The target is the lasso peptide biosynthesis B2 protein from Nonomuraea.

Target sequence: MTSHMALPPLEHRLTLAHRLSAVIAHLLAAALIRLPFRLLSRVLGMVGRWCRHAATPTQARIAAEAARWAGHWMPGRAACLENAVAAMLTAAVRGRRVHVCIGARTQPYAAHAWIETTSGASGEPYHPDRPYHLLLRI

Starting nanobody binder, numbered sequentially along the chain: EVQLVESGGGLVQAGGSLGLSCSASGLTYPPWFMGWYRQAPGKQREFVARINADGSTNYADTVKGRFTISRDNAKNTVYLQMNSLKPEDTAVYYCSSLGRDIRLYWGQGTLVTVSS

In silico complex, binder last:
Amino acid sequence: MTSHMALPPLEHRLTLAHRLSAVIAHLLAAALIRLPFRLLSRVLGMVGRWCRHAATPTQARIAAEAARWAGHWMPGRAACLENAVAAMLTAAVRGRRVHVCIGARTQPYAAHAWIETTSGASGEPYHPDRPYHLLLRI
Amino acid sequence: EVQLVESGGGLVQAGGSLGLSCSASGLTYPPWFMGWYRQAPGKQREFVARINADGSTNYADTVKGRFTISRDNAKNTVYLQMNSLKPEDTAVYYCSSLGRDIRLYWGQGTLVTVSS
Repeated sequence: MTSHMALPPLEHRLTLAHRLSAVIAHLLAAALIRLPFRLLSRVLGMVGRWCRHAATPTQARIAAEAARWAGHWMPGRAACLENAVAAMLTAAVRGRRVHVCIGARTQPYAAHAWIETTSGASGEPYHPDRPYHLLLRI
Repeated sequence: EVQLVESGGGLVQAGGSLGLSCSASGLTYPPWFMGWYRQAPGKQREFVARINADGSTNYADTVKGRFTISRDNAKNTVYLQMNSLKPEDTAVYYCSSLGRDIRLYWGQGTLVTVSS
């Protein structure tokens, strides 16, 4: 249930600025996710520390929607991680801090990457019936 | 092409110790984590322990203080030292890895039986 799915309906009207920044963010995210874990974690941590404000739940959802919209047009096997990093970068260019999360679950076996606000609000369009066990938060 | 191979399972008396190992092959990059899940008969597979790429570790509450996970970075091999084993620890132990592609990979499992 990843990058080859149809784009879900947008909850928010995406501005041209969000759309453009999300496309650029995806290009950067594609490069960044190829980095070794320690370097990727350090870079994303620095990006977060440079943000002046924590994102609100609405800002996080908009950033995630913009990243998913932009990612729909880009092929990739790690689409959810690329989308999550792109969402973080989309929020960060506006000075809004979010965290990239990676989690897994056993029933059914699946892994996923997403963003959360500092307070834990998810950027995903819906709450999962079977929550992911959080593995990493950057 | 990714393969995870577990070894070290067997029969052990309650209170005893057992070490498991898992060797990974076919991964292009070091994985996000390697770790262990277990499945007792008639139960769902549950998380046991993991070691993340940065070396940090996480444990299920039921095994904290008794189990220790470690990694040999050069061999892409992870180990689970299980001490103070209880009959409740009897299960098939599965090695698991989260690849850079955000896919979970699983080994075939190794049986650990703890007898009283």

Every structure and binding outcome here comes from computation, and none has been measured.

Once N58->S is in the binder's sequence, predicted affinity is essentially unchanged. N58, in CDR2, only grazes target L135, and the shorter serine has no lasting contact with the target. Exchanging one small polar side chain for another at the margin of an interface apparently costs little and gains little. The starting design remains the incumbent, the design on which the next mutant is built and against which it is judged.

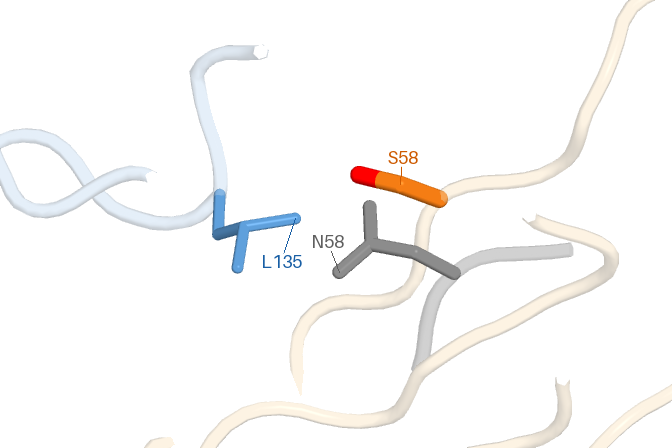
N58->S is shown beside target L135, with the old side chain in gray, the new one in orange and target residues in blue. Dashes in these pictures mark polar contacts in a single prediction; the text goes by what most predictions agree on, which may be fewer bonds.

The mutation W32->K, in CDR1, is a large predicted regression from the incumbent. The tryptophan lies against target F37, L40, L81, I102 and L136, all of them hydrophobic. With lysine, the binder cannot be placed on the target with confidence, so there are no new contacts to interpret. A likely cause is that lysine brings a charge to a surface that offers nothing to replace the water around it. W32 stays.

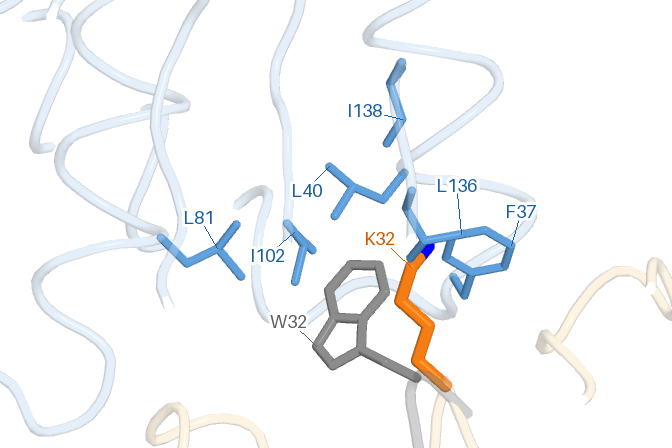
W32->K, with the mutant laid onto the earlier design's pose, is shown among target F37, L40, L81, I102 and L136.

The W32->I mutant shows improved binding in the prediction. Of the tryptophan's partners, isoleucine keeps only target F37, and binder D54 also loses its contact with that ring. The contacts alone therefore do not explain the gain. One possibility is that a compact, branched side chain keeps the site nonpolar while being easier to accommodate than a bulky indole. This mutant becomes the incumbent.

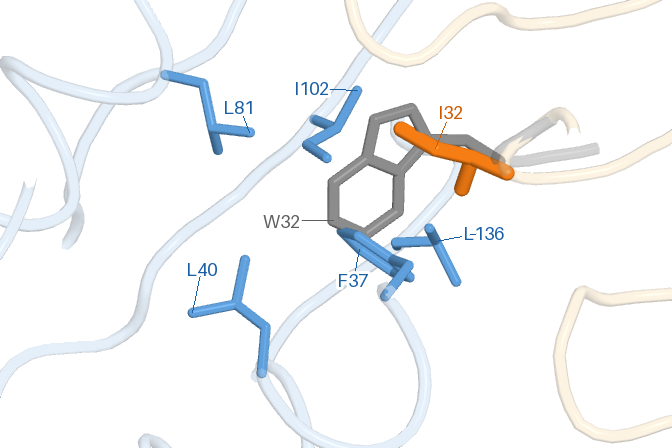
W32->I is shown with target F37, L40, L81, I102 and L136.

With D54->L added in CDR2, affinity is predicted to be higher. The aspartate rests against target R38 without forming a salt bridge, and leucine reaches both R38 and S41 on the same helix. An arginine need not call for an acidic partner, since the hydrocarbon part of its side chain can support nonpolar packing.

CDR3 shifts too, as binder L98 meets target A111, binder I102 meets target A113, and binder L104 meets target Y109. Binder R50 gives up its hydrogen bond to the backbone of target L135. The benefit may thus come partly from a resettling of the whole binder. L54 is carried forward with I32.

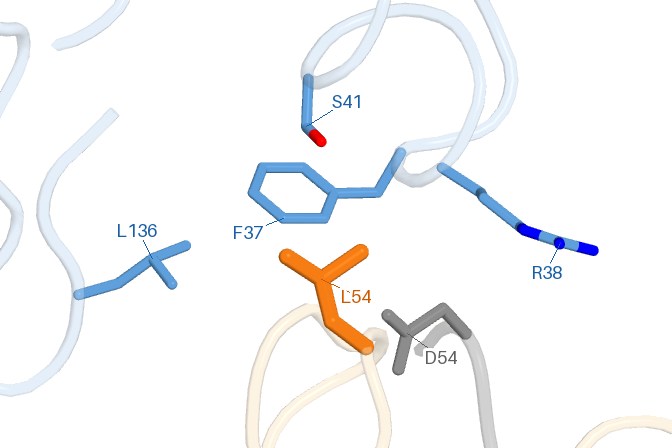
D54->L is shown with target F37, R38, S41 and L136.

For I102->M, in the binder's CDR3, the prediction is a regression from the incumbent. The isoleucine sits between a target helix, where it touches C80 and L81, and the target's strands, where it touches I102, A111, H112 and A113. Methionine keeps most of these partners but loses target I102, while binder R100 picks up target F37. Although methionine is hydrophobic, it is unbranched and flexible, so it probably fills this space less snugly and loses more freedom on binding. The isoleucine is retained.

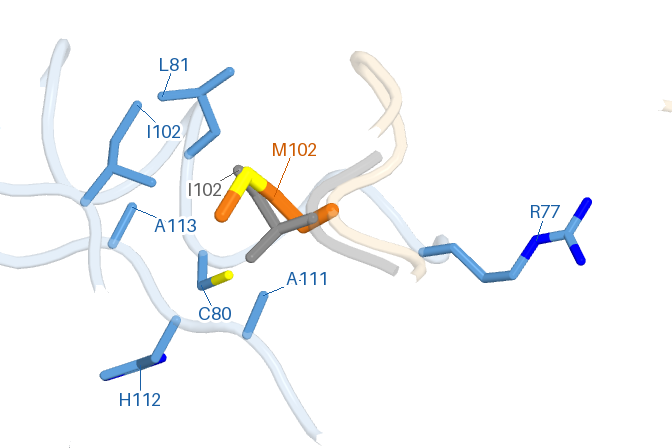
Binder I102->M is shown with target C80, L81, I102, A111, H112 and A113.

The I32->S mutant shows greatly reduced binding in the model. In the current incumbent, I32 lies against target F37 and I102, whereas the serine mutant has no reliable binding pose. Serine is small and polar and can cover little of this oily surface. Taken with the tryptophan and lysine results, this suggests that position 32 needs a substantial hydrophobic side chain, and that isoleucine's advantage is more than a matter of being smaller. I32 stays.

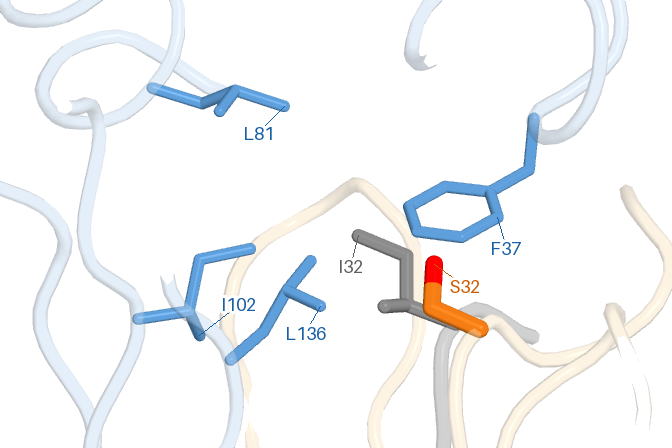
I32->S is shown with target F37, L81, I102 and L136.

Once the binder carries I102->Q, predicted affinity is much lower. The isoleucine's packing between target L81 and the strand around A111 gives way to a complex too uncertain to describe. Glutamine is close to methionine in length but ends in a polar amide. Burying that group without hydrogen-bond partners is costly, which may be why it fares worse than methionine. The incumbent stands.

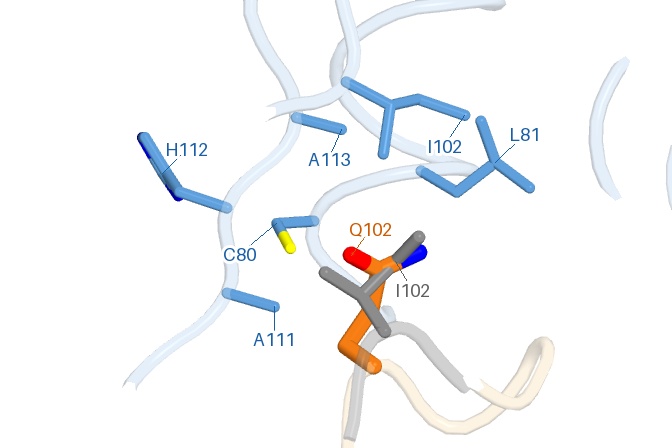
Binder I102->Q is shown with target C80, L81, I102, A111, H112 and A113.

The binder mutation I102->F is a steep step down from the incumbent in computed binding. Phenylalanine touches the same target residues as isoleucine, namely C80, L81, I102, A111, H112 and A113, and binder L54 even gains target L136. These contacts give no reason for the drop, but touching the same neighbors does not mean fitting them equally well. The broad, rigid ring may crowd the site. Across the substitutions tried here, shape seems to matter along with hydrophobicity, and isoleucine keeps its place.

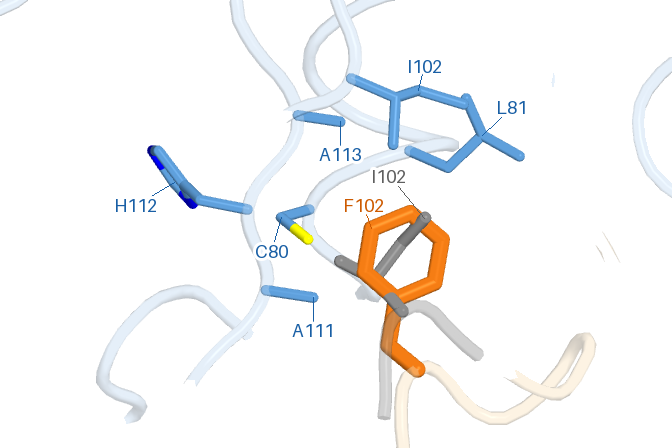
Binder I102->F is shown with target C80, L81, I102, A111, H112 and A113.

The L54->W mutant shows about the same predicted binding as the incumbent. Tryptophan keeps leucine's contacts with target R38 and S41 and extends to F37 and L136, but neighboring binder A53 loses F37. The ring may partly take over packing that its neighbor already supplied. Position 54 appears to have room for nonpolar side chains of quite different sizes, with no reward for extra bulk. L54 remains.

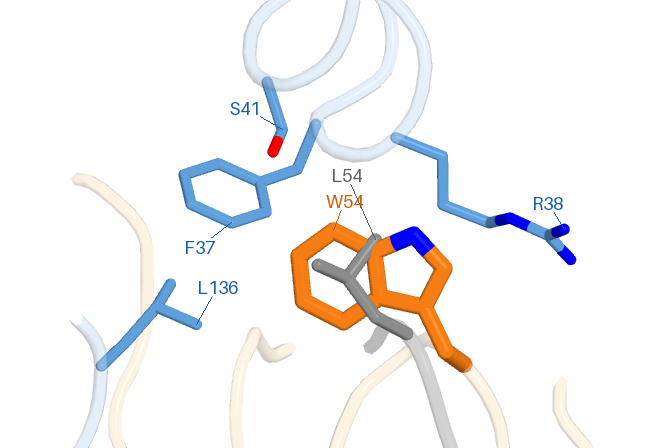
L54->W is shown with target F37, R38, S41 and L136.

With Y29->F in CDR1, affinity is expected to stay about level. The tyrosine rests against target R34, while phenylalanine, which lacks only the hydroxyl, just brushes it. Since the contact loosens at no evident cost, neither the hydroxyl nor close packing here seems to contribute much. Y29 is kept.

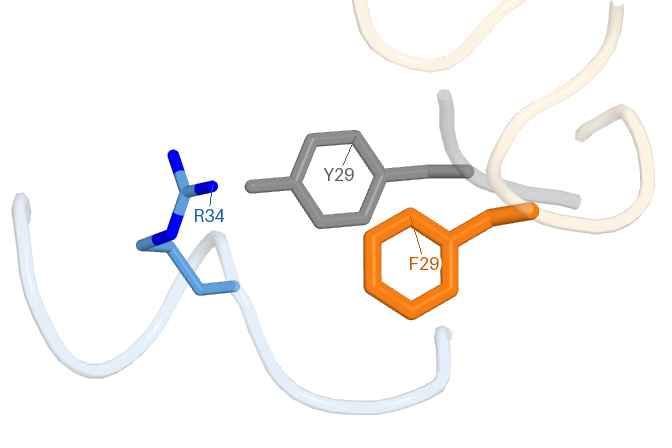
Y29->F is shown beside target R34.

For L104->I, in CDR3, the model gives an improvement on the incumbent. Leucine contacts target Y109 and A110, and isoleucine keeps both while adding A111. Binder R100 also comes to lie against target F37 and L81, although framework R45 loses its packing with target Y109.

Leucine and isoleucine are isomers, so the difference lies in shape. Isoleucine branches nearer the backbone and favors an extended conformation, which may seat CDR3 better along the target strand. The new incumbent carries I32, L54 and I104.

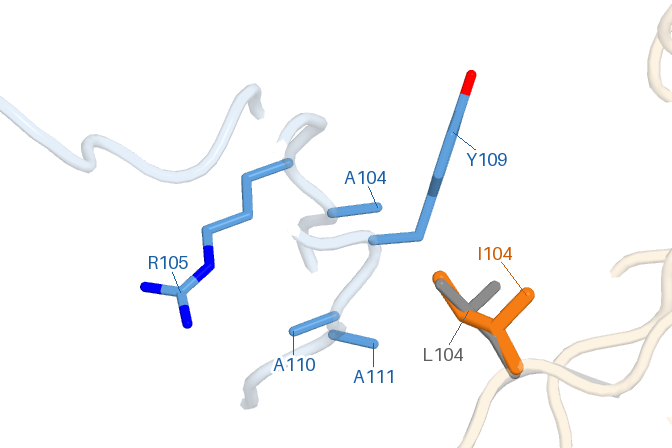
L104->I is shown with target A104, Y109, A110 and A111.

The R100->Q mutant, also in CDR3, shows essentially unchanged binding in the prediction. Arginine hydrogen-bonds to the backbone of target I33 and L35 and lies against F37 and L81. Glutamine preserves all of this and adds a hydrogen bond to the backbone of F37, while binder R50 loses touch with target L135. The positive charge thus appears dispensable, provided the side chain can still reach the target backbone and hydrogen-bond to it. With no clear gain, R100 stays.

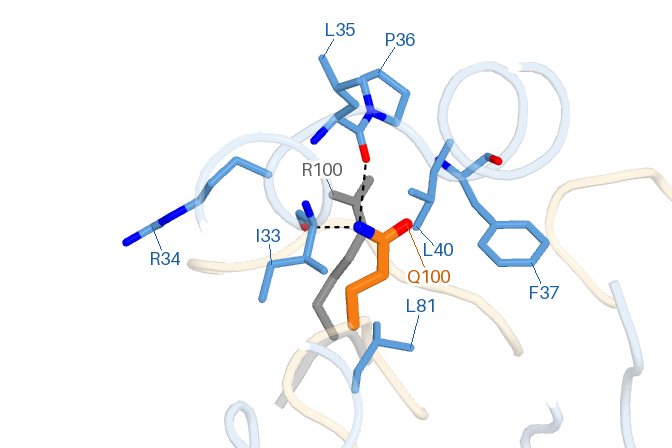
R100->Q is shown with target I33, L35, F37 and L81.

Once P30->E is introduced in CDR1, computed affinity is much as before. The proline has no persistent target contact, and glutamate only skims target F37. Elsewhere, binder R103 comes near the like charge of target R77, with no evident net penalty. Position 30 probably lies far enough toward the solvent to tolerate a charge. The incumbent keeps P30.

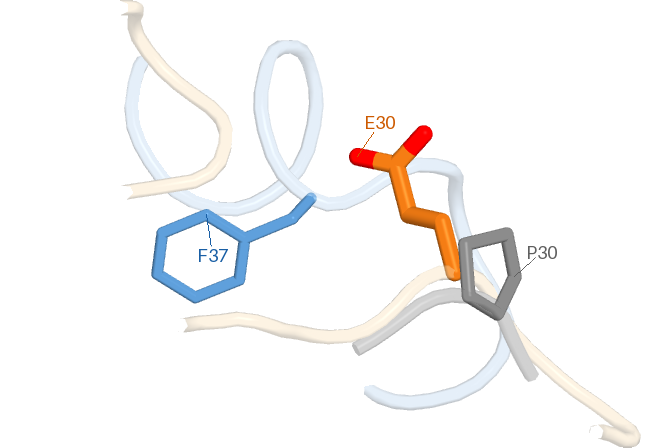
P30->E is shown beside target F37.

The CDR3 mutation D101->G falls far below the incumbent in predicted binding. Neither aspartate nor glycine holds a steady contact with the target, so direct interactions cannot account for this. The changes appear elsewhere, as binder A53 and L54 both lose target F37 and binder R45 regains target Y109.

D101 lies between binder R100 and I102, which both engage the target closely. Glycine allows far more backbone motion, and it may unsettle the loop that presents them. A residue can matter without touching the target, and D101 is retained.

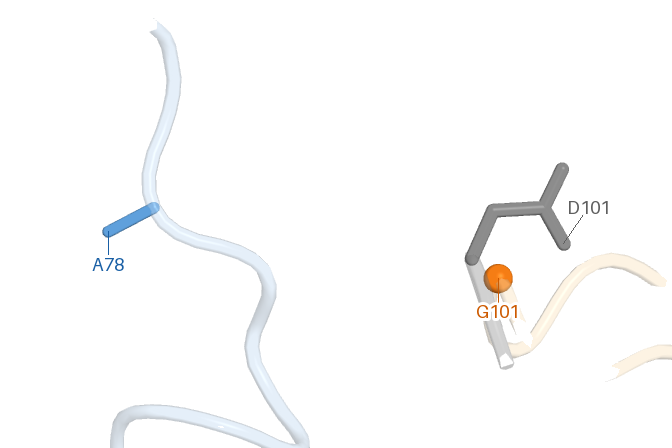
D101->G is shown near target A78.

The L98->F mutant shows sharply reduced binding in the model. Leucine, in CDR3, touches target A111, and phenylalanine reaches target I102 and L135 as well. However, binder I102 loses its contacts with target I102 and A113, and binder Y29 leaves target R34. The larger ring seems to win its new contacts by displacing the binder's well-fitted I102. L98 stays.

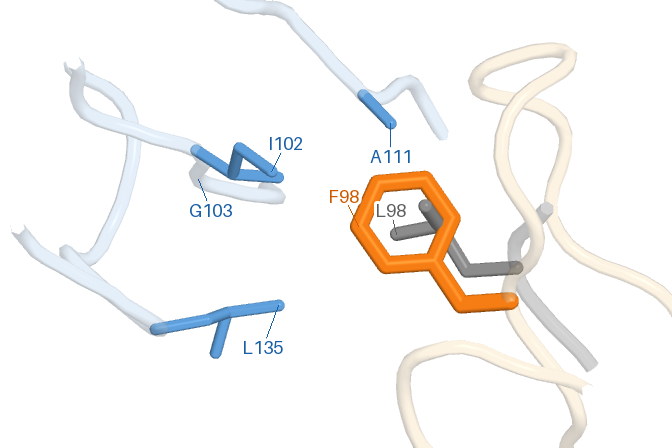
L98->F is shown with target I102, A111 and L135.

The best design overall combines W32->I, D54->L and L104->I. It is predicted to bind far better than the starting design, and its interface is modelled with confidence.

Final binder sequence: EVQLVESGGGLVQAGGSLGLSCSASGLTYPPIFMGWYRQAPGKQREFVARINALGSTNYADTVKGRFTISRDNAKNTVYLQMNSLKPEDTAVYYCSSLGRDIRIYWGQGTLVTVSS

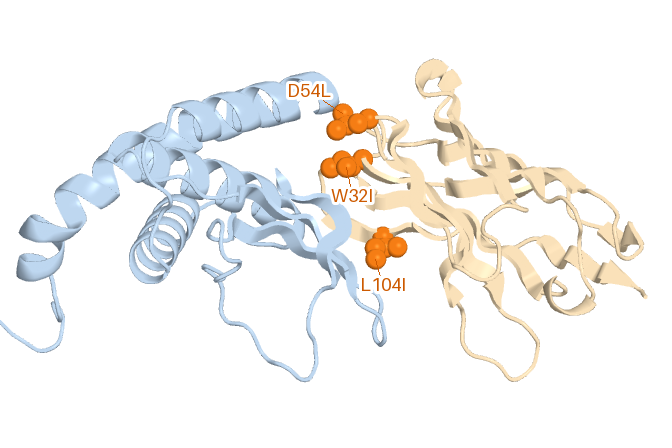
The whole final complex is shown with the target in pale blue, the binder in pale orange and the side chains that differ from the start as orange spheres.

For this target, the predictions favor closely fitting aliphatic side chains at the center of the interface. Isoleucine is preferred at binder position 32, against target F37 and I102, and at binder position 102, between target C80 and L81 and the strand from A111 to A113. Beside these, isoleucine at 104 follows target Y109 to A111, and leucine at 98 meets target A111 without crowding its neighbors.

Binder position 54, near target F37 and R38, favors a nonpolar residue over aspartate, and leucine is large enough. Position 100 is served by either arginine or glutamine hydrogen-bonding to the target backbone at I33 and L35. Binder F33 and R50 on target L135, A53 on target F37, and W106 on target Y109 complete the main contacts, though their preferences are untested. Binder positions 29, 30 and 58 tolerate the mutations tried.

The predictions argue against polar or charged residues at binder positions 32 and 102, methionine at 102, phenylalanine at 98 or 102, and glycine in place of D101. They favor a good fit and an undisturbed CDR3 over simply touching more of the target.